Substitutions in a minibinder against a Nitrososphaeraceae DUF4443 domain-containing protein

Target, the DUF4443 domain-containing protein: MHLVVNTLKAISSRYAPSRILSFNSAHVFKTLQLLKRDGHVSRLLLINELGLGEGSIKTLIKHLKMEKLILTTQKGTTMTERGEKIFEEMSQYICSETQVPKSSISIAEYNHAILLRNLKFAIKRGVEQRDAAIKVGAKGATTLLYNNGKFLIPGSKFNALKEEKAIEKLLKDNLKPIENDIIVIGSDDNSYITAELASKSAALQTLENHEDHKGLEFIIR

Starting binder, 65 residues: DTEEEIEKRVLKRFRRFLPIFYSSEHVPTPEDLKIFDRAVELASRIQENYSEADVRELARLLSKF

Structure prediction before any mutation:
């Protein structure tokens, strides 16, 4: 798993160290999601779905090819076997998603919730998730722990959605959480894609933090 | 006001406080994080069982923001 997170970060940074890239690891992850969903994608689809210009999309595709995660066919861009394996491994941790209306825990006009599984150990107060969201230009992100049918503030027993039954039902129905799942809700006032990238950036940061803890736990055990 | 009404009001204010820590509008200091931890603990206890002392302390902490 650590290699997988590093591969995504390399796509978004190391091939152009003296150049500021307009895409990040969240864009890379969403690209893999679109490839899994559609099998073959066009550059136009990627431009529209990622909110990036054509030049940025060409560079993104170049970097994905350099890591051997995609290839180009007459039908368009598709994942390689290596790309499928990397995405499958991430999908064990980064699961369902849903749009969420504004509330006390979805803190902006546009909000995107993402379900994280088996990552509870990498969560403290949710500040790291918030920081990842802010780094991609979003307003922020809220992190919740699902436990005993309740959405709790991490590290506490406070039921954050006790007075938000419509939101509670929406999250249960659309995300289908199980015990100890984590919910990260990326939020932005200006753009839904920014809110979505925020939650995915937070998810990838959480996965990276989990891999660091996992290595440390293995040594200490 | 009844205990139930007081509890509901302070927890409503606490729910409006939480987004301060999740958004870019506030950069928490180490002291702010201690206040956050304490506020969440008090809110958790109040939500379980009403306590006038906990309500007063939570209200005091929230007034700093």
């Amino acid at each position: 798993m650590h290699l997988v997170v590093n591969t995504l970060k390399a796509i978004s940074s190391r091939y152009a160290p003296s150049r500021i890239l307009s895409f990040n690891s969240a864009h890379v992850f969403k690209t893999l999601q679109l490839l899994k969903r559609d099998g073959h994608v066009s550059r136009l689809l990627l431009i529209n779905e990622l909110g990036l210009g054509e030049g940025s999309i060409k560079t993104l595709i170049k970097h994905l090819k350099m890591e051997k995660l995609i290839l180009t066919t007459q039908k368009g861009t598709t994942m390689t076997e290596r790309g499928e394996k990397i995405f499958e491994e991430m999908s064990q941790y980064i699961c369902s998603e849903t749009q969420v209306p504004k509330s006390s825990i979805s803190i902006a006009e546009y909000n995107h919730a993402i379900l994280l599984r088996n990552l509870k150990f990498a969560i403290k107060r949710g500040v790291e998730q918030r920081d990842a969201a802010i780094k991609v230009g979003a307003k922020g992100a809220t992190t919740l722990l699902y436990n005993n049918g309740k959405f709790l503030i991490p590290g506490s027993k406070f039921n954050a959605l006790k007075e938000e039954k419509a939101i509670e039902k929406l999250l249960k129905d659309n995300l289908k959480p199980i015990e100890n799942d984590i919910i990260v809700i990326g939020s932005d006032d200006n753009s839904y894609i920014t809110a979505e990238l925020a939650s995915k950036s937070a998810a990838l940061q959480t996965l990276e933090n989990h891999e660091d803890h996992k290595g440390l736990e293995f040594i200490i055990r | 006001d009844t205990e139930e009404e007081i509890e509901k009001r302070v927890l409503k204010r606490f729910r409006r406080f939480l987004p301060i820590f999740y958004s870019s509008e506030h950069v928490p200091t180490p002291e702010d994080l201690k206040i956050f931890d304490r506020a969440v603990e008090l809110a958790s206890r109040i939500q379980e069982n009403y306590s006038e002392a906990d309500v007063r302390e939570l209200a005091r902490l929230l007034s700093k923001f």

The site consists largely of target loops, around S103–I107, R125 and I153–K162, together with helical residues V127, R130 and I134 and the strand K139–A141. The binder meets it with helix 1, helix 2 and the loop between them. All target residues named here are numbered above 100, and lower numbers belong to the binder. Every binding outcome is computed from a predicted structure; neither is measured.

Once R15Y+Y22F is in the starting sequence, predicted affinity is higher. In helix 1, R15 lies against target E163, whereas Y15 contacts S104, F158 and A160 and hydrogen-bonds to the A160 backbone. F22 keeps the backbone hydrogen bond with A141 and the contact with T142. The new contacts suggest that position 15 matters more, though neither substitution is isolated. This mutant becomes the working design.

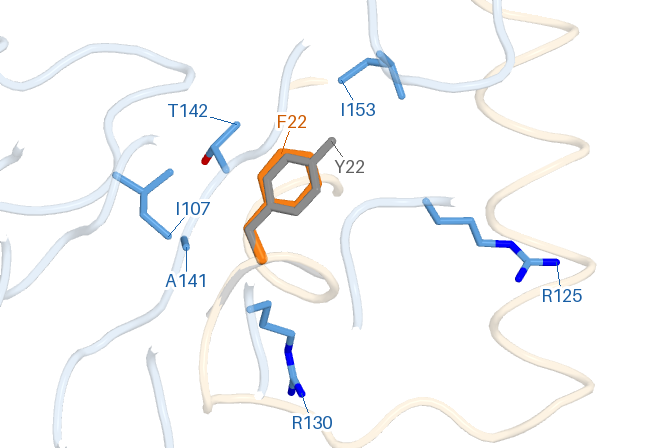
Binder Y22F, with the old side chain gray, the new one orange and target residues, including A141 and T142, blue. Throughout, dashed lines are the polar contacts of just the one model drawn; the text goes by what most predictions agree on, which may be fewer bonds.

Predicted binding under F21S+L33F is greatly impaired. The backbone of F21, in helix 1, hydrogen-bonds to target R130, which S21 only grazes, and binder S23 loses contact with K139. In helix 2, F33 stays against R125 and adds V127. A loosened end of helix 1 may outweigh that added contact, and the working design stands.

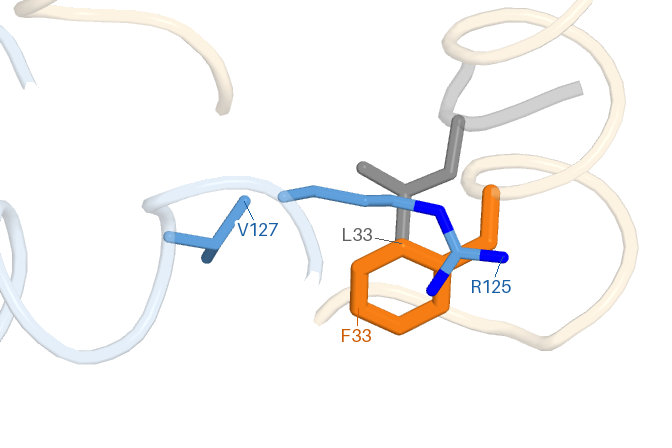
Binder L33F beside target R125 and V127.

S24E+S44A+N49K in the binder leaves modelled binding about as it is. In the loop, E24 retains the contact with target I134 and the backbone pairing with K139. In helix 2, A44 gives up serine's hydrogen bond to the F158 backbone but touches both K157 and F158. Position 49 has no stable target contact in either form. The mutant is not carried forward.

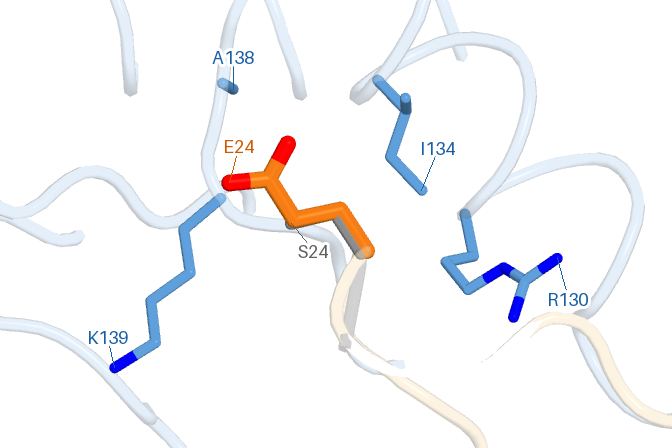
Binder S24E with target R130, I134, A138 and K139.

Carrying F36S+D37A+A43F, the binder is predicted to bind far more weakly than the working design. Beforehand, F36 rests on target R125, D37 forms a salt bridge with it, and A43 lies against F158. The mutant cannot be placed reliably, so its contacts are unknown. Stripping away partners of R125 and crowding F158 are both plausible causes.

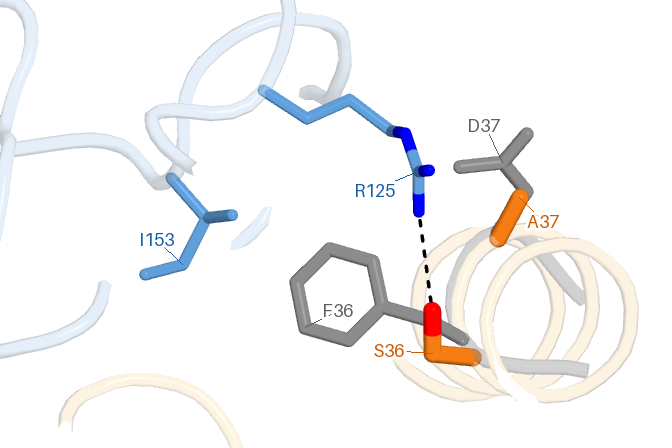
Binder F36S+D37A with target R125 and I153.

With F22K+L33E+F36W in the sequence, affinity is expected to be much lower. K22 preserves the contacts with target A141 and T142. E33 trades leucine's packing against R125 for a salt bridge, while W36 only brushes R125 and I153. Binder S23 also loses its backbone hydrogen bond to R130. Charge pairing may be a poor replacement for nonpolar cover along the arginine side chain.

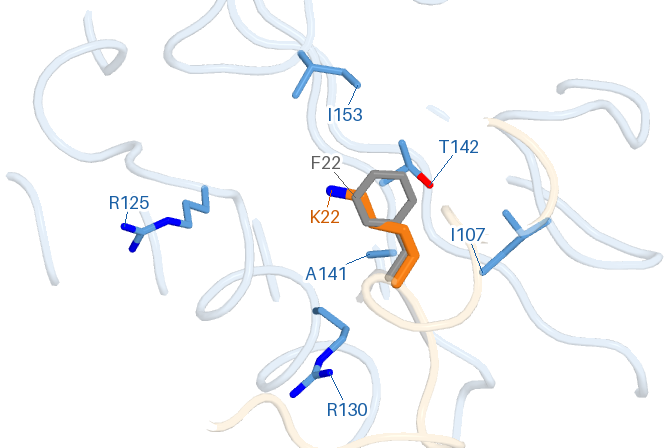
Binder F22K among target residues including R130, A141 and T142.

Computed binding under V40N+Q47D is severely impaired. N40 still meets target I153, but sets a polar amide against a hydrocarbon. Q47 spans F158, N159 and K162 and hydrogen-bonds to the N159 backbone; the shorter D47 reaches only K162, forming a salt bridge. Binder Y15 also loses its bond to A160. The new ion pair apparently cannot offset these changes.

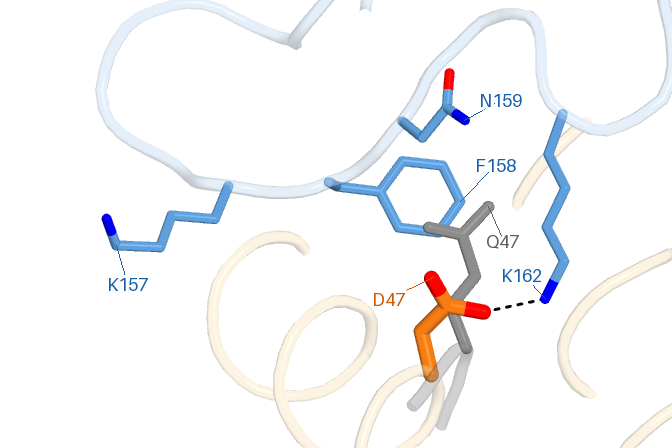
Binder Q47D with target K157, F158, N159 and K162.

Y15F+A43P in the binder sharply weakens predicted binding. F15 remains against target S104 and F158 but has no hydroxyl to offer the A160 backbone. P43 still touches F158, yet neighbouring S44 loses its packing and hydrogen bond there, and V40 shifts from I153 to S156. Proline probably distorts helix 2, though its effect cannot be separated from that of the missing hydroxyl.

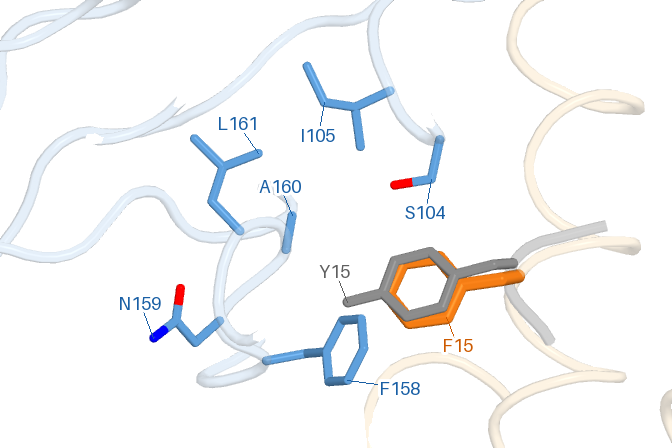
Binder Y15F near target S104, F158 and A160.

Carrying Y15L+F22N, the binder is weaker in modelled binding than the working design. Of tyrosine's partners, L15 keeps only target F158. N22 retains the A141 backbone bond and adds a hydrogen bond to T142, while binder L11 and F14 gain contacts with F158 and I153, respectively. These additions seem insufficient to replace the two aromatic rings.

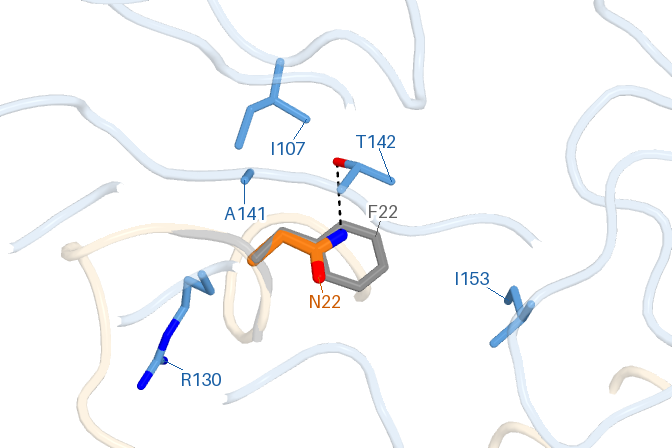
Binder F22N near target R130, A141 and T142.

Once S23E+F36I+D37N is introduced, predicted affinity is far lower. E23 keeps serine's contacts and adds target I107. However, I36 makes no lasting contact, and neutral N37 holds R125 by a hydrogen bond in place of the salt bridge. Binder L33 and V40 also lose R125 and I153, respectively, suggesting that this stretch of helix 2 is less well seated.

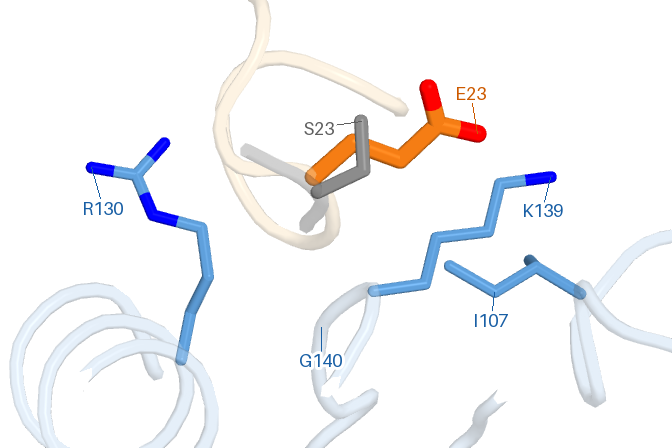
Binder S23E with target I107, R130, K139 and G140.

Binding under F22Y+S23E+L33H is predicted to be strongly impaired. The restored Y22 contacts target A141 and T142 as F22 does. E23 gains a salt bridge with K139 but loses the backbone bond to R130. H33 hydrogen-bonds to R125 and touches V127, replacing leucine's packing on the arginine. These exchanges do not clearly explain so large a drop.

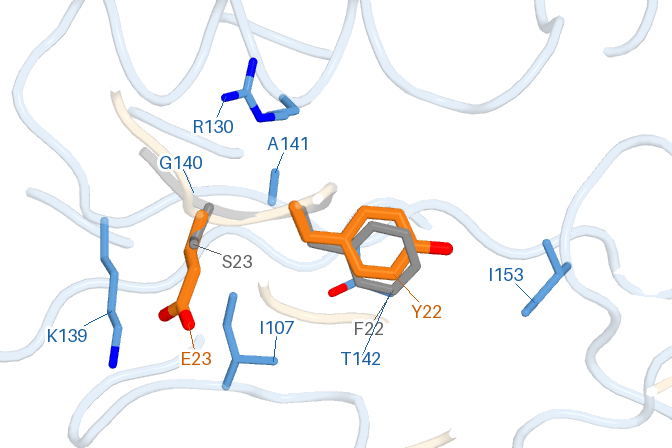
Binder F22Y+S23E near target R130, K139, A141 and T142.

Y15V+Q47D in the binder greatly weakens computed binding. The small V15 reaches only target F158, and D47 retains just a salt bridge with K162. The hydrogen bonds to the A160 and N159 backbones both disappear, as does the packing of binder S44 against F158. This target loop appears to suit longer side chains able to donate hydrogen bonds.

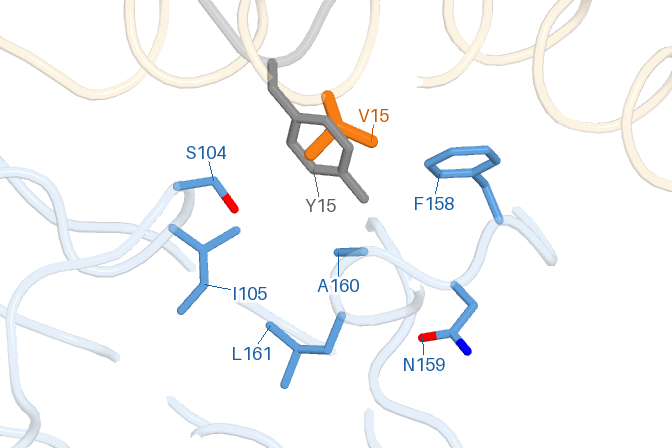
Binder Y15V near target S104, F158 and A160.

Carrying F14R+F21Q+F36D, the binder falls far below the working design in predicted binding. The original residues contact target F158, R130 and R125, respectively, F21 through its backbone. No dependable placement emerges for the mutant. Replacing three aromatic rings with polar or charged groups could disturb the interface, the binder's own fold, or both.

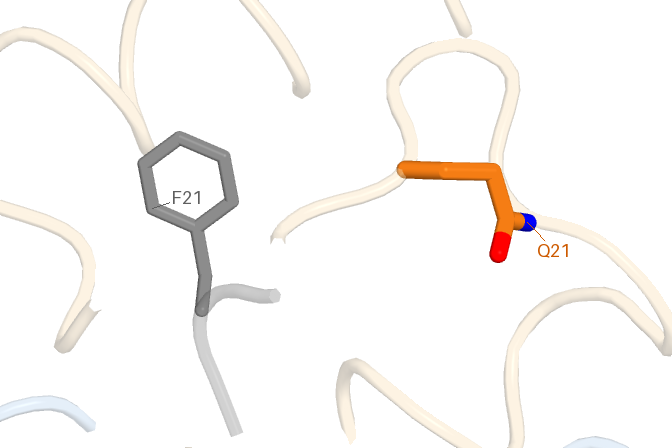
Binder F21Q, with the mutant laid onto the working design's pose and no target residue near enough to draw.

With S23M+A43F in the sequence, expected affinity is much lower. In the working design, S23 contacts target R130 and K139, and A43 sits against F158. The mutant's position on the target is uncertain. Both mutants containing A43F share this result, which hints at limited room at position 43, although neither tests it alone.

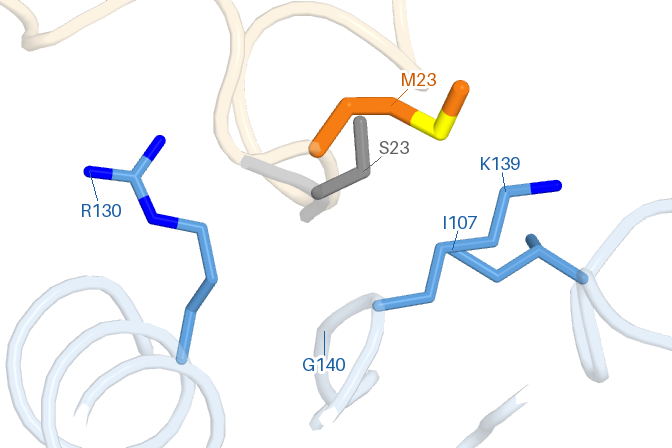
Binder S23M with target I107, R130, K139 and G140.

Predicted binding under P19K+S24E+F36Y is improved. P19 touches target I107, whereas K19 reaches S104 and hydrogen-bonds to the S103 backbone. E24 adds packing against K139 to its backbone pairing, and Y36 keeps a ring on R125. Binder L11, F14 and Y15 gain contacts with F158, I153 and I105, respectively, while F22 loses T142 and S23 loses K139. Removing proline may let helix 1 settle more closely, but no substitution can be credited alone. This mutant becomes the working design.

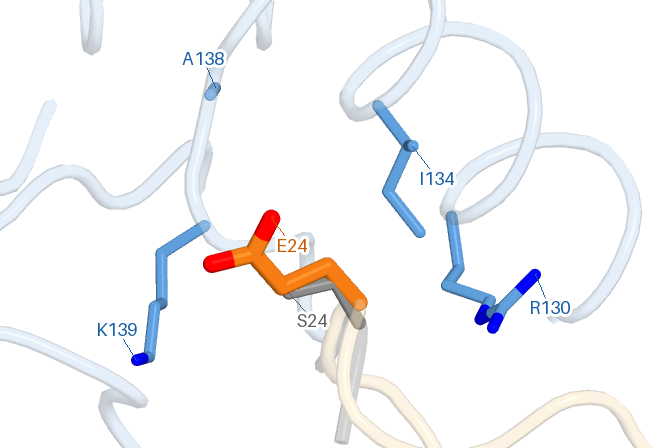
Binder S24E beside target R130, I134, A138 and K139.

F14A+Y15M in this new background weakens modelled binding. A14 loses the ring's contacts with target I153 and F158. M15 retains I105, F158 and A160, but not S104 or the hydrogen bond, and binder K19 releases S103 and S104. Gains elsewhere, including a salt bridge from binder E7 to K162, apparently do not compensate, and the mutant is set aside.

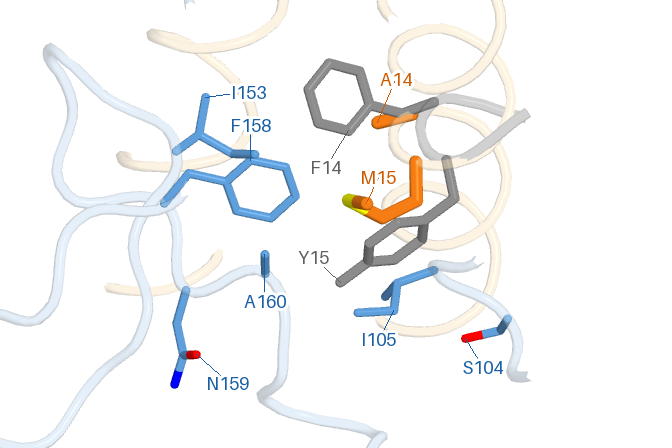
Binder F14A+Y15M near target I105, I153, F158 and A160.

The best design overall carries R15Y+P19K+Y22F+S24E+F36Y. Its interface is modelled with confidence, and it is predicted to bind far better than the start.

Final binder: DTEEEIEKRVLKRFYRFLKIFFSEEHVPTPEDLKIYDRAVELASRIQENYSEADVRELARLLSKF

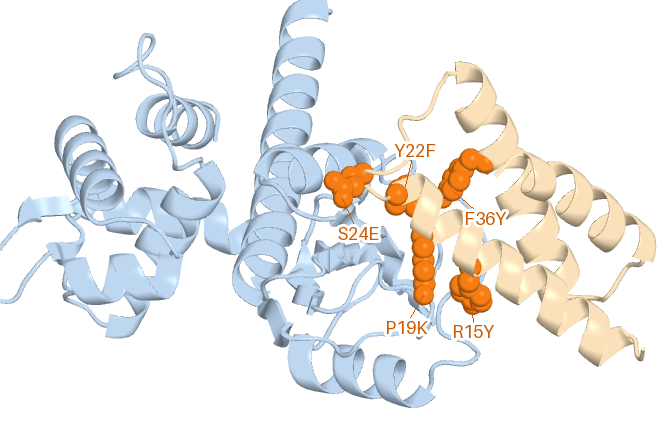
The final complex, with the target pale blue, the binder pale orange and side chains that differ from the start as orange spheres.

Because the substitutions come in groups, preferences at single positions remain inferences. Around target I153 and F158, the predictions favor a nonpolar face of binder L11, F14, L18 and V40, with a small alanine at 43. Beside it, they favor Y15 and Q47, which both pack and hydrogen-bond to the target backbone, and K19, which does likewise at S103–S104. Binder F22 and position 24 pair with the target strand through their backbones, with serine or glutamate accepted at 24, while the S23 backbone holds R130. Target R125 is best served by leucine at 33, phenylalanine or tyrosine at 36, and aspartate at 37. The predictions disfavor removing the rings at 14, 15, 21 or 36, placing phenylalanine or proline at 43, and trading packing at 33 or 47 for a salt bridge.